The target was a DUF4148 domain-containing protein from Cyanophyceae.

Target sequence: MNFSKLTRKLTLFILPVAISSSVMLPTSVYAQRNPSQPVSRKQVLSKLIDTVCENYPVNSKKYGGCMTLTLITVSTANKLKIPATGFNFNNKLQSKKFILQTMDQLAEDNVFLSALRTTSSNLTLEERTGIVSNSILNYGRLKQIGYY

Starting minibinder: MSLKYVKWLIENVDDLDEIYDKLKEYFKKEIEELKKNGELEKLRKAVKKNFRKLLRKNGIDPDDLKKKKKK

Structure prediction before any mutation:
Amino acid sequence: MNFSKLTRKLTLFILPVAISSSVMLPTSVYAQRNPSQPVSRKQVLSKLIDTVCENYPVNSKKYGGCMTLTLITVSTANKLKIPATGFNFNNKLQSKKFILQTMDQLAEDNVFLSALRTTSSNLTLEERTGIVSNSILNYGRLKQIGYY
Amino acid sequence: MSLKYVKWLIENVDDLDEIYDKLKEYFKKEIEELKKNGELEKLRKAVKKNFRKLLRKNGIDPDDLKKKKKK
Repeated sequence: MNFSKLTRKLTLFILPVAISSSVMLPTSVYAQRNPSQPVSRKQVLSKLIDTVCENYPVNSKKYGGCMTLTLITVSTANKLKIPATGFNFNNKLQSKKFILQTMDQLAEDNVFLSALRTTSSNLTLEERTGIVSNSILNYGRLKQIGYY
Repeated sequence: MSLKYVKWLIENVDDLDEIYDKLKEYFKKEIEELKKNGELEKLRKAVKKNFRKLLRKNGIDPDDLKKKKKK
């Protein structure tokens, strides 16, 4: 039985280590950016989803749930105009603070609550919380560099 | 919400504000019904309780968020 894989997700989800690796887009993504060809919002959203959901098999039900949660989370954070100004996302404590502050604000939004309630039950509560956390951090990173 | 609709939003709507507005329309009736019965507030409390529980499990005190004046 591979229950230790779920436990390892919770251990990696203990914020200092797993979140740091999830919120930082690879340097090659930024180095591939051509300044004379603007990266479309569609491409940025797709890359954000790929980053957050990378540990789920593509075409699995869990990947689909992860895509859905990521979309709900980032669109709500953007609509609420949650600021990323002043946060150093290379600093683990500041990253945790951003997640906590953003989660509190997202939980006040009725669209977010309704959407979270109806998301696929194939994901455990811990997996759903992890996906939301990683989505918040990647959104914050992208907002800080001007993509959102 | 169906995965087909989620994929359609990602592929065809290139603005997160517009994506949110479509989600708001999609959930409009559910939100109104939940408000009528006080169930929306129960849902909010349950979601916050879950987030707080997991944060405490990870050694983070959610009550420190009330002190936004942390310099």

All structures and binding changes described here were computed, not measured in the laboratory.

## Mutant 1

Under the binder mutations Asp14→Glu + Tyr20→Leu + Phe27→Glu, predicted affinity fell steeply. Leu20 still touched target Ser75 and Lys79 but lost tyrosine's contacts with Thr76 and Val111 and its hydrogen bond to Asp109. This probably outweighed a salt bridge from Glu14 to target Lys42 and hydrogen bonds from Glu27 to Ser114 and Thr118. The starting design remained the template, the best design so far.

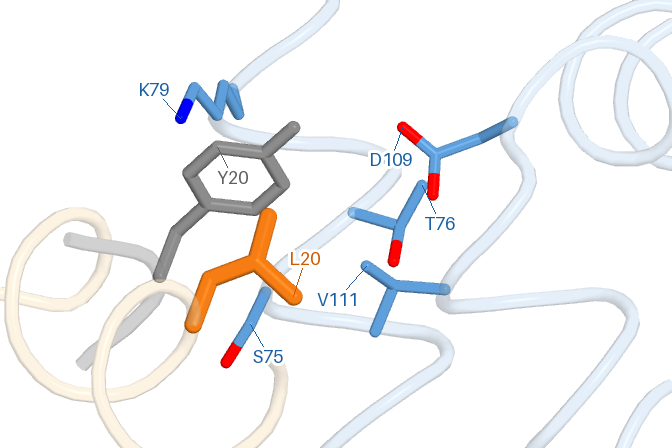
Tyr20→Leu near target Ser75, Asp109 and Val111, with the old side chain gray, the new one orange and target residues blue. Only one of the repeated predictions is pictured each time, with dashes for its possible hydrogen bonds; the discussion ignores those that don't recur across predictions.

## Mutant 2

Judged against the template, Val6→Thr + Leu55→Phe + Lys70→Leu had a firmer predicted hold. In helix 1, Thr6 kept valine's contacts and added a hydrogen bond to target Thr68. Phe55 extended from target Leu100 to Lys96, while Leu70 met Gln94 and Lys97 where lysine had found no steady partner. Any of these could have contributed, and the mutant became the template.

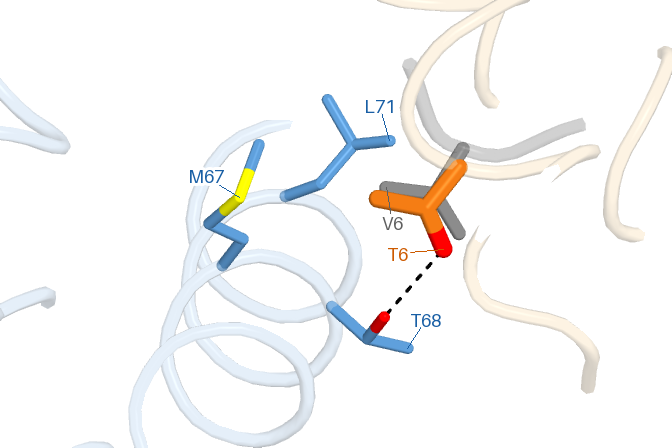
Val6→Thr beside target Met67, Thr68 and Leu71.

## Mutant 3

When Thr6→Val + Leu54→Ser + Lys66→Leu + Leu70→Lys was set against the template, predicted binding was essentially indistinguishable. The reversions removed the hydrogen bond to target Thr68 and the contacts of position 70, and Ser54 only grazed target Thr129. Leu66 exchanged a salt bridge with target Asp104 for contact with Gln101, possibly offsetting these losses. The template was kept.

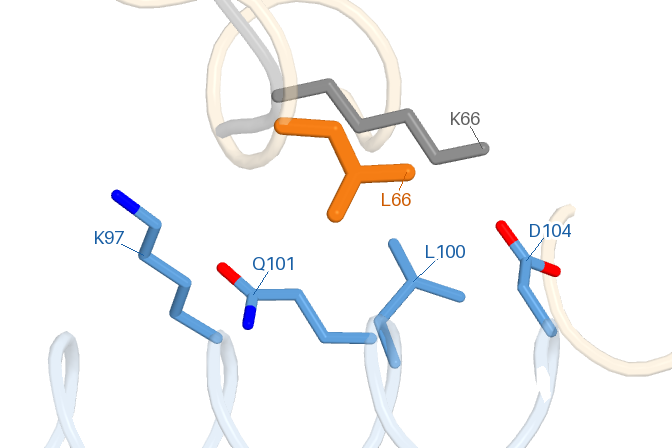
Lys66→Leu near target Leu100, Gln101 and Asp104.

## Mutant 4

Once Asp21→Glu + Leu34→Ile + Lys48→Arg + Pro62→Ser was introduced, the binder was predicted to bind much as before. The conservative Glu21 and Ile34 preserved their interactions with target Lys79 and Arg117, respectively. Arg48 bridged target Asp104 as well as Glu108, but binder Lys66 lost its own bridge to Asp104, and Ser62 left Leu100. Gains and losses apparently balanced, and the template stood.

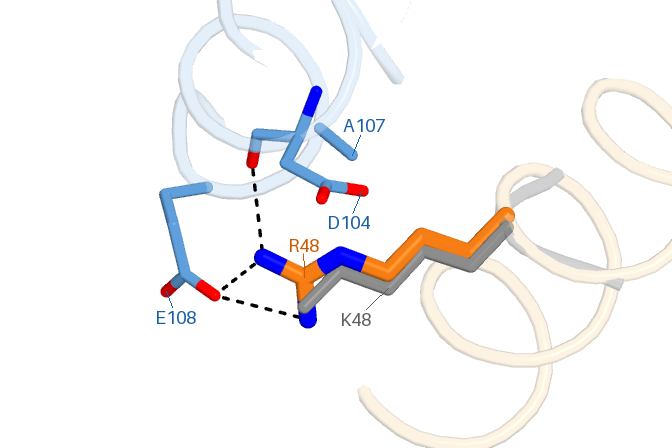
Lys48→Arg beside target Asp104, Ala107 and Glu108.

## Mutant 5

All told, Leu3→Met + Leu9→Asn + Asp15→Glu was predicted to bind more weakly and was discarded. The binder shifted: Met3 lost target Gly64, and polar Asn9 lost the hydrophobic contact with target Leu71. Glu15 reached target Arg41, but helix 1 appeared less well seated, with Thr6 detached from target Thr68.

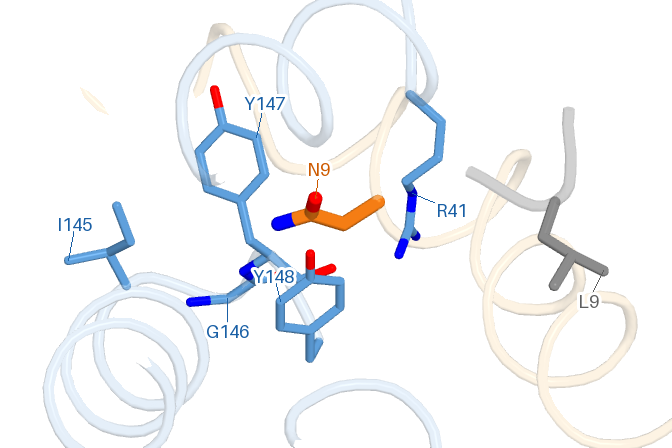
Leu9→Asn near target Arg41, Tyr147 and Tyr148, with the old binder overlaid on the new pose.

## Mutant 6

Under Tyr20→His + Glu30→His + Leu70→Tyr, predicted affinity hardly moved, leaving the template in place. His20 retained the hydrogen bond to target Asp109 and most of tyrosine's packing, suggesting that another polar ring could serve here. His30 traded the salt bridge with target Arg117 for a hydrogen bond to Ser114, and Tyr70 moved to target Leu93.

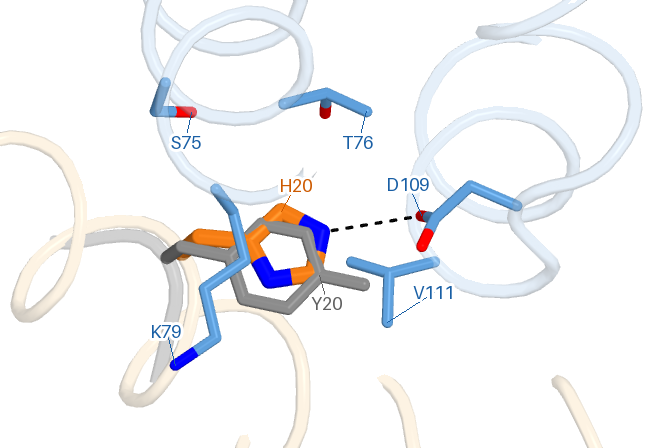
Tyr20→His among target Ser75, Thr76, Lys79, Asp109 and Val111.

## Mutant 7

Relative to the template, Leu9→Tyr + Ile10→Val + Tyr20→Trp + Phe51→His had a looser predicted hold and was dropped. Trp20 additionally reached target Ile72 but made no hydrogen bond to Asp109, so bulk alone seemed insufficient. Tyr9 lost target Leu71, although Val10 retained it. His51 left target Thr129 and placed a polar ring against hydrophobic Ile99, Leu100 and Met103.

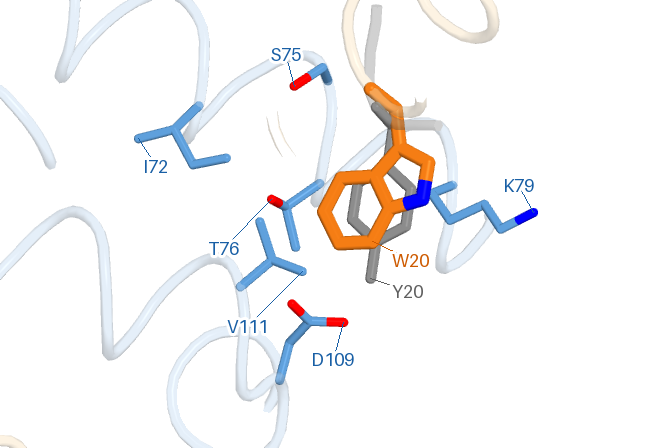
Tyr20→Trp near target Ile72, Asp109 and Val111.

## Mutant 8

Ile60→Leu + Leu65→Lys + Leu70→Lys proved comparable to the template in predicted binding and was not retained. Leu60 kept target Lys96 and added Ile19, whereas neither new lysine held the target stretch from Gln94 to Leu100. Tolerance of these losses suggested that the binder's C-terminal contacts were secondary.

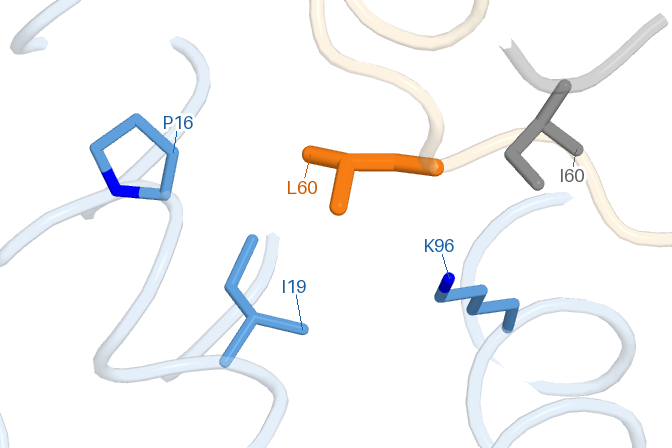
Ile60→Leu near target Pro16, Ile19 and Lys96, with the old binder overlaid on the new pose.

## Mutant 9

With Asp17→Gln + Arg44→Tyr + Leu54→Asp + Lys66→Pro in place, the binder was predicted to bind far more loosely, in a shifted pose. In helix 3, Arg44 had formed a salt bridge with target Glu108 and hydrogen bonds to Asn110 and the Ala107 backbone; neutral Tyr44 hydrogen-bonded only to Glu108. Gln17 lost the bond to target Asn78, Asp54 left Thr129, and Pro66 gave up Leu100 and Asp104. The template was unchanged.

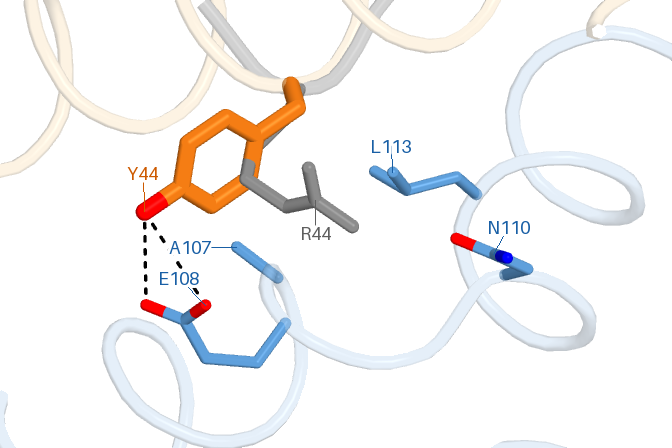
Arg44→Tyr beside target Ala107, Glu108, Asn110 and Leu113.

## Mutant 10

Overall, Asp17→Met + Leu34→Ile + Arg44→Pro + Leu65→Lys was predicted to bind much more weakly and was rejected. No reliable complex emerged, so its contacts could not be assessed. Ile34 and Lys65 had been tolerated earlier, casting suspicion on Pro44, which could disrupt helix 3, and Met17, which lacked aspartate's capacity to bond with target Asn78.

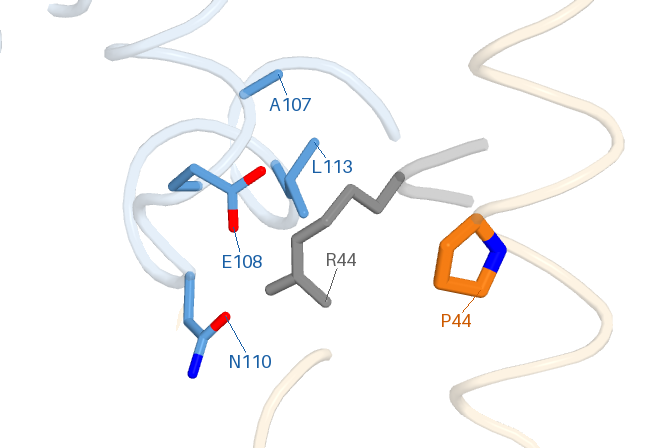
Arg44→Pro overlaid on the template's pose, near target Ala107, Glu108 and Asn110.

## Mutant 11

Under Leu9→Val + Leu16→Lys + Tyr20→Leu + Lys66→Gly, predicted affinity dropped sharply, and the template was kept. At the start of helix 2, Leu16 had nestled among target Leu45, Val74, Ser75, Asn78 and Tyr148. Charged Lys16 lay instead against Arg41, Tyr147 and Tyr148, probably ill-suited to that largely nonpolar site. Leu20 again missed target Asp109, while Val9 and Gly66 had no steady partners.

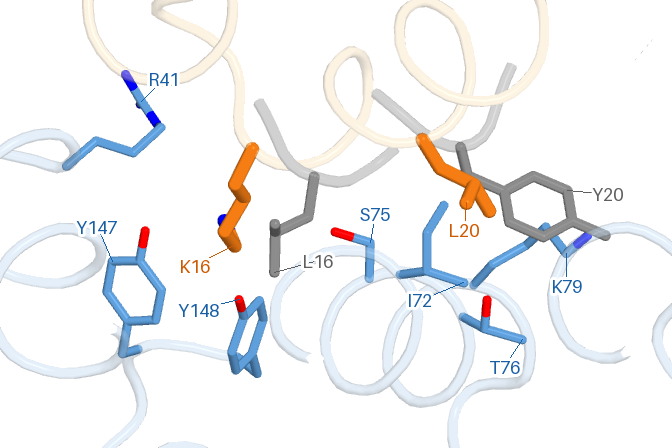
Tyr20→Leu and Leu16→Lys near target Arg41, Ser75, Lys79 and Tyr148.

## Mutant 12

Judged against the template, Leu3→Thr + Asp17→Ser + Tyr20→Arg + Lys48→Leu had a looser predicted hold and was set aside. Arg20 formed a salt bridge with target Asp109 but brought positive charge close to Lys79, a likely penalty. Ser17 scarcely reached target Asn78, and Leu48 forfeited the bridge to Glu108. Thr3 preserved contact with target Gly64.

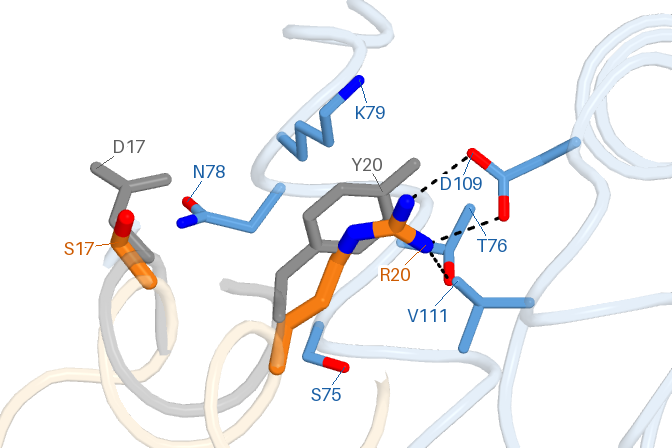
Tyr20→Arg and Asp17→Ser near target Asn78, Lys79 and Asp109.

## Mutant 13

When Leu9→Glu + Arg44→Ser + Lys71→Gln was compared with the template, predicted binding was inferior, and it was discarded. Ser44 kept the hydrogen bond to the target Ala107 backbone but appeared too short to reach Glu108, Asn110 or Leu113. Glu9 lost target Leu71, and Gln71 lost a backbone hydrogen bond to target Gln94.

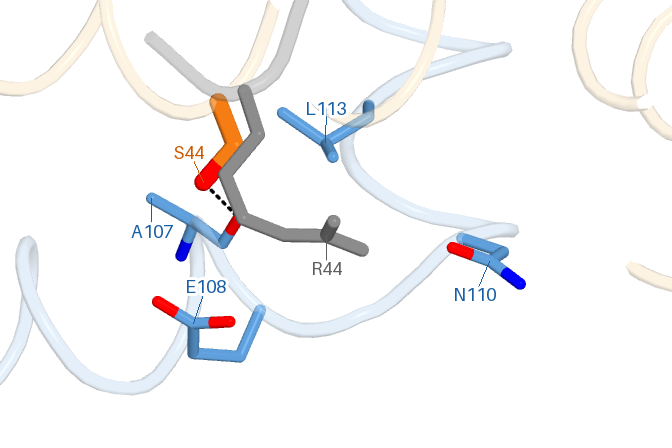
Arg44→Ser beside target Ala107, Glu108, Asn110 and Leu113.

## Mutant 14

Once Tyr20→Ile + Leu23→Phe + Lys24→Phe was introduced, the binder was predicted to bind much more loosely, so the template stood. Phe23 added target Leu71 to its contact with Ile72, and Phe24 retained Val111. Ile20, like leucine before it, lost target Thr76, Asp109 and Val111, making it the likeliest cause.

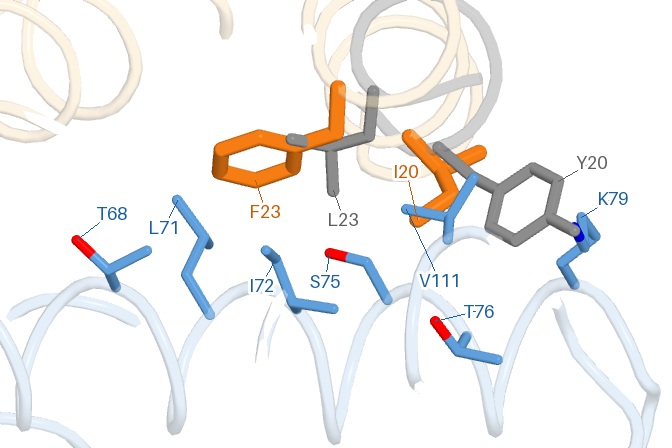
Tyr20→Ile and Leu23→Phe near target Leu71, Ile72, Ser75 and Lys79.

## Mutant 15

All told, Leu9→Lys + Leu16→Arg + Tyr20→Glu + Glu30→Ala was predicted to bind far more weakly and was dropped. The binder could not be placed with confidence. Judging from the template, Lys9 and Arg16 put charges at hydrophobic contacts, Glu20 risked repulsion from target Asp109, and Ala30 could not bridge target Arg117.

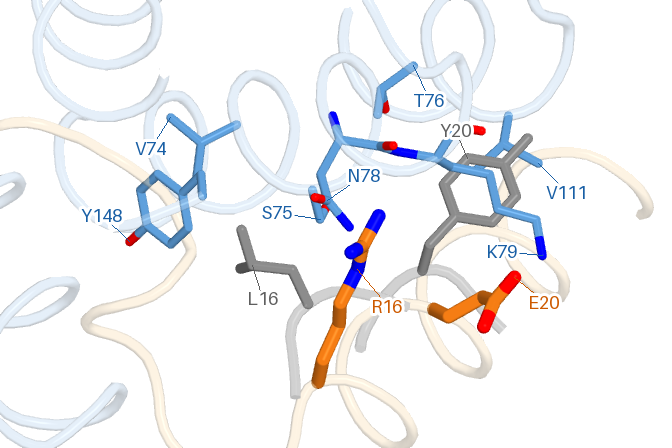
Tyr20→Glu and Leu16→Arg overlaid on the template's pose, near target Val74, Ser75, Lys79 and Tyr148.

## Mutant 16

Under Lys24→Gln + Leu34→Thr + Lys66→Arg, predicted affinity stayed about level, and the template was retained. Gln24 still touched target Val111, suggesting that this contact needed no charge. Thr34 only brushed target Arg117, and Arg66 lost Leu100 and Asp104, apparently at little cost.

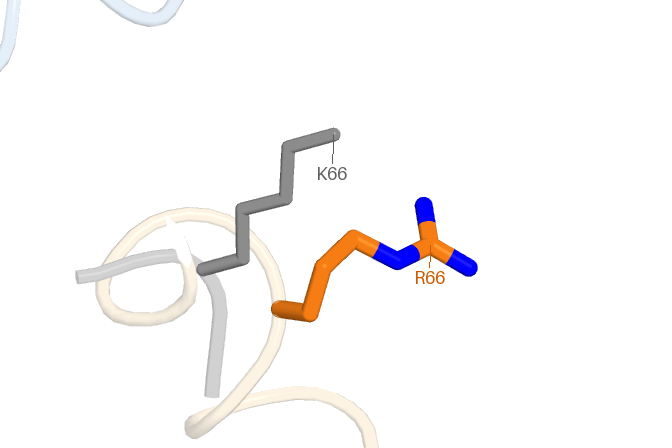
Lys66→Arg with the old binder overlaid on the new pose and no target residue close enough to draw.

## Mutant 17

Against the template, Phe51→Trp + Asn58→Gln + Lys66→Leu + Lys68→Ser had a firmer predicted hold and was carried forward. Trp51 kept target Met103 and Thr129 and added Ala107 and Phe112, plausibly filling this hydrophobic site better. Leu66 lay against target Leu100 and Gln101, Ser68 preserved a backbone hydrogen bond to Lys97, and Gln58, like asparagine, had no steady partner. Trp51 was the likeliest contributor but was never tested alone.

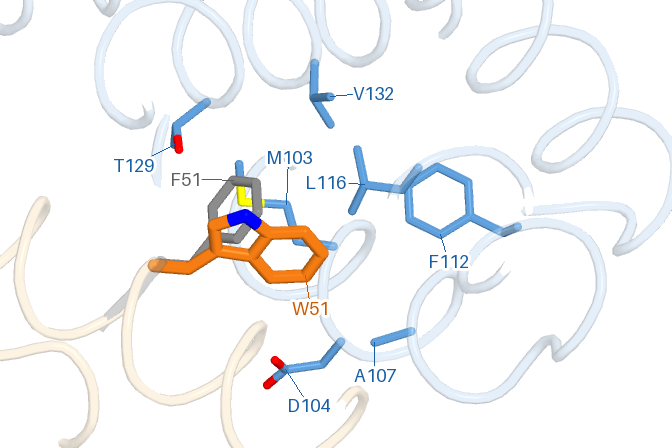
Phe51→Trp among target Met103, Ala107, Phe112 and Thr129.

## Final design

Mutant 17 was the best design, with a confidently modelled interface and much stronger predicted binding than the start. It combined Val6→Thr + Leu55→Phe + Lys70→Leu with Phe51→Trp + Asn58→Gln + Lys66→Leu + Lys68→Ser.

Final sequence: MSLKYTKWLIENVDDLDEIYDKLKEYFKKEIEELKKNGELEKLRKAVKKNWRKLFRKQGIDPDDLLKSKLK

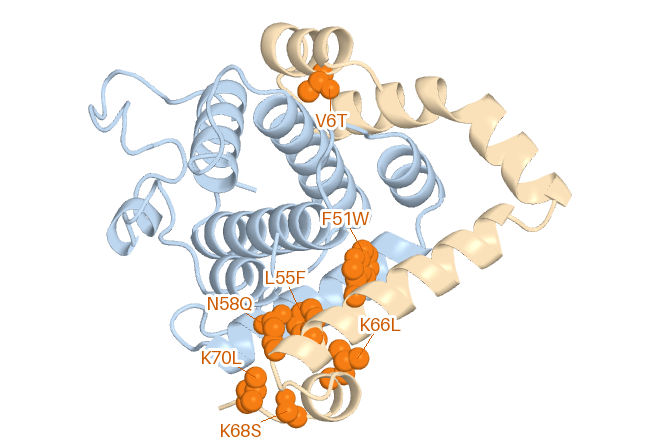
The final complex, with the target pale blue, the binder pale orange and side chains that differ from the start as orange spheres.

Because mutations came in groups, individual preferences remained inferences. The predictions favored a polar ring at binder position 20, tyrosine or histidine, hydrogen-bonded to target Asp109. They also favored Leu9 against target Leu71, Leu16 near target Leu45 and Val74, Asp17 bonded to target Asn78, and Arg44 engaging target Glu108 and Asn110. A large hydrophobic ring suited position 51, facing target Met103 and Phe112, whereas positions 34, 65, 66 and 70 tolerated some change. The substitutions to avoid, by these predictions, were aliphatic or charged residues at position 20, positive charge at 16, and replacement of Leu9 or Arg44.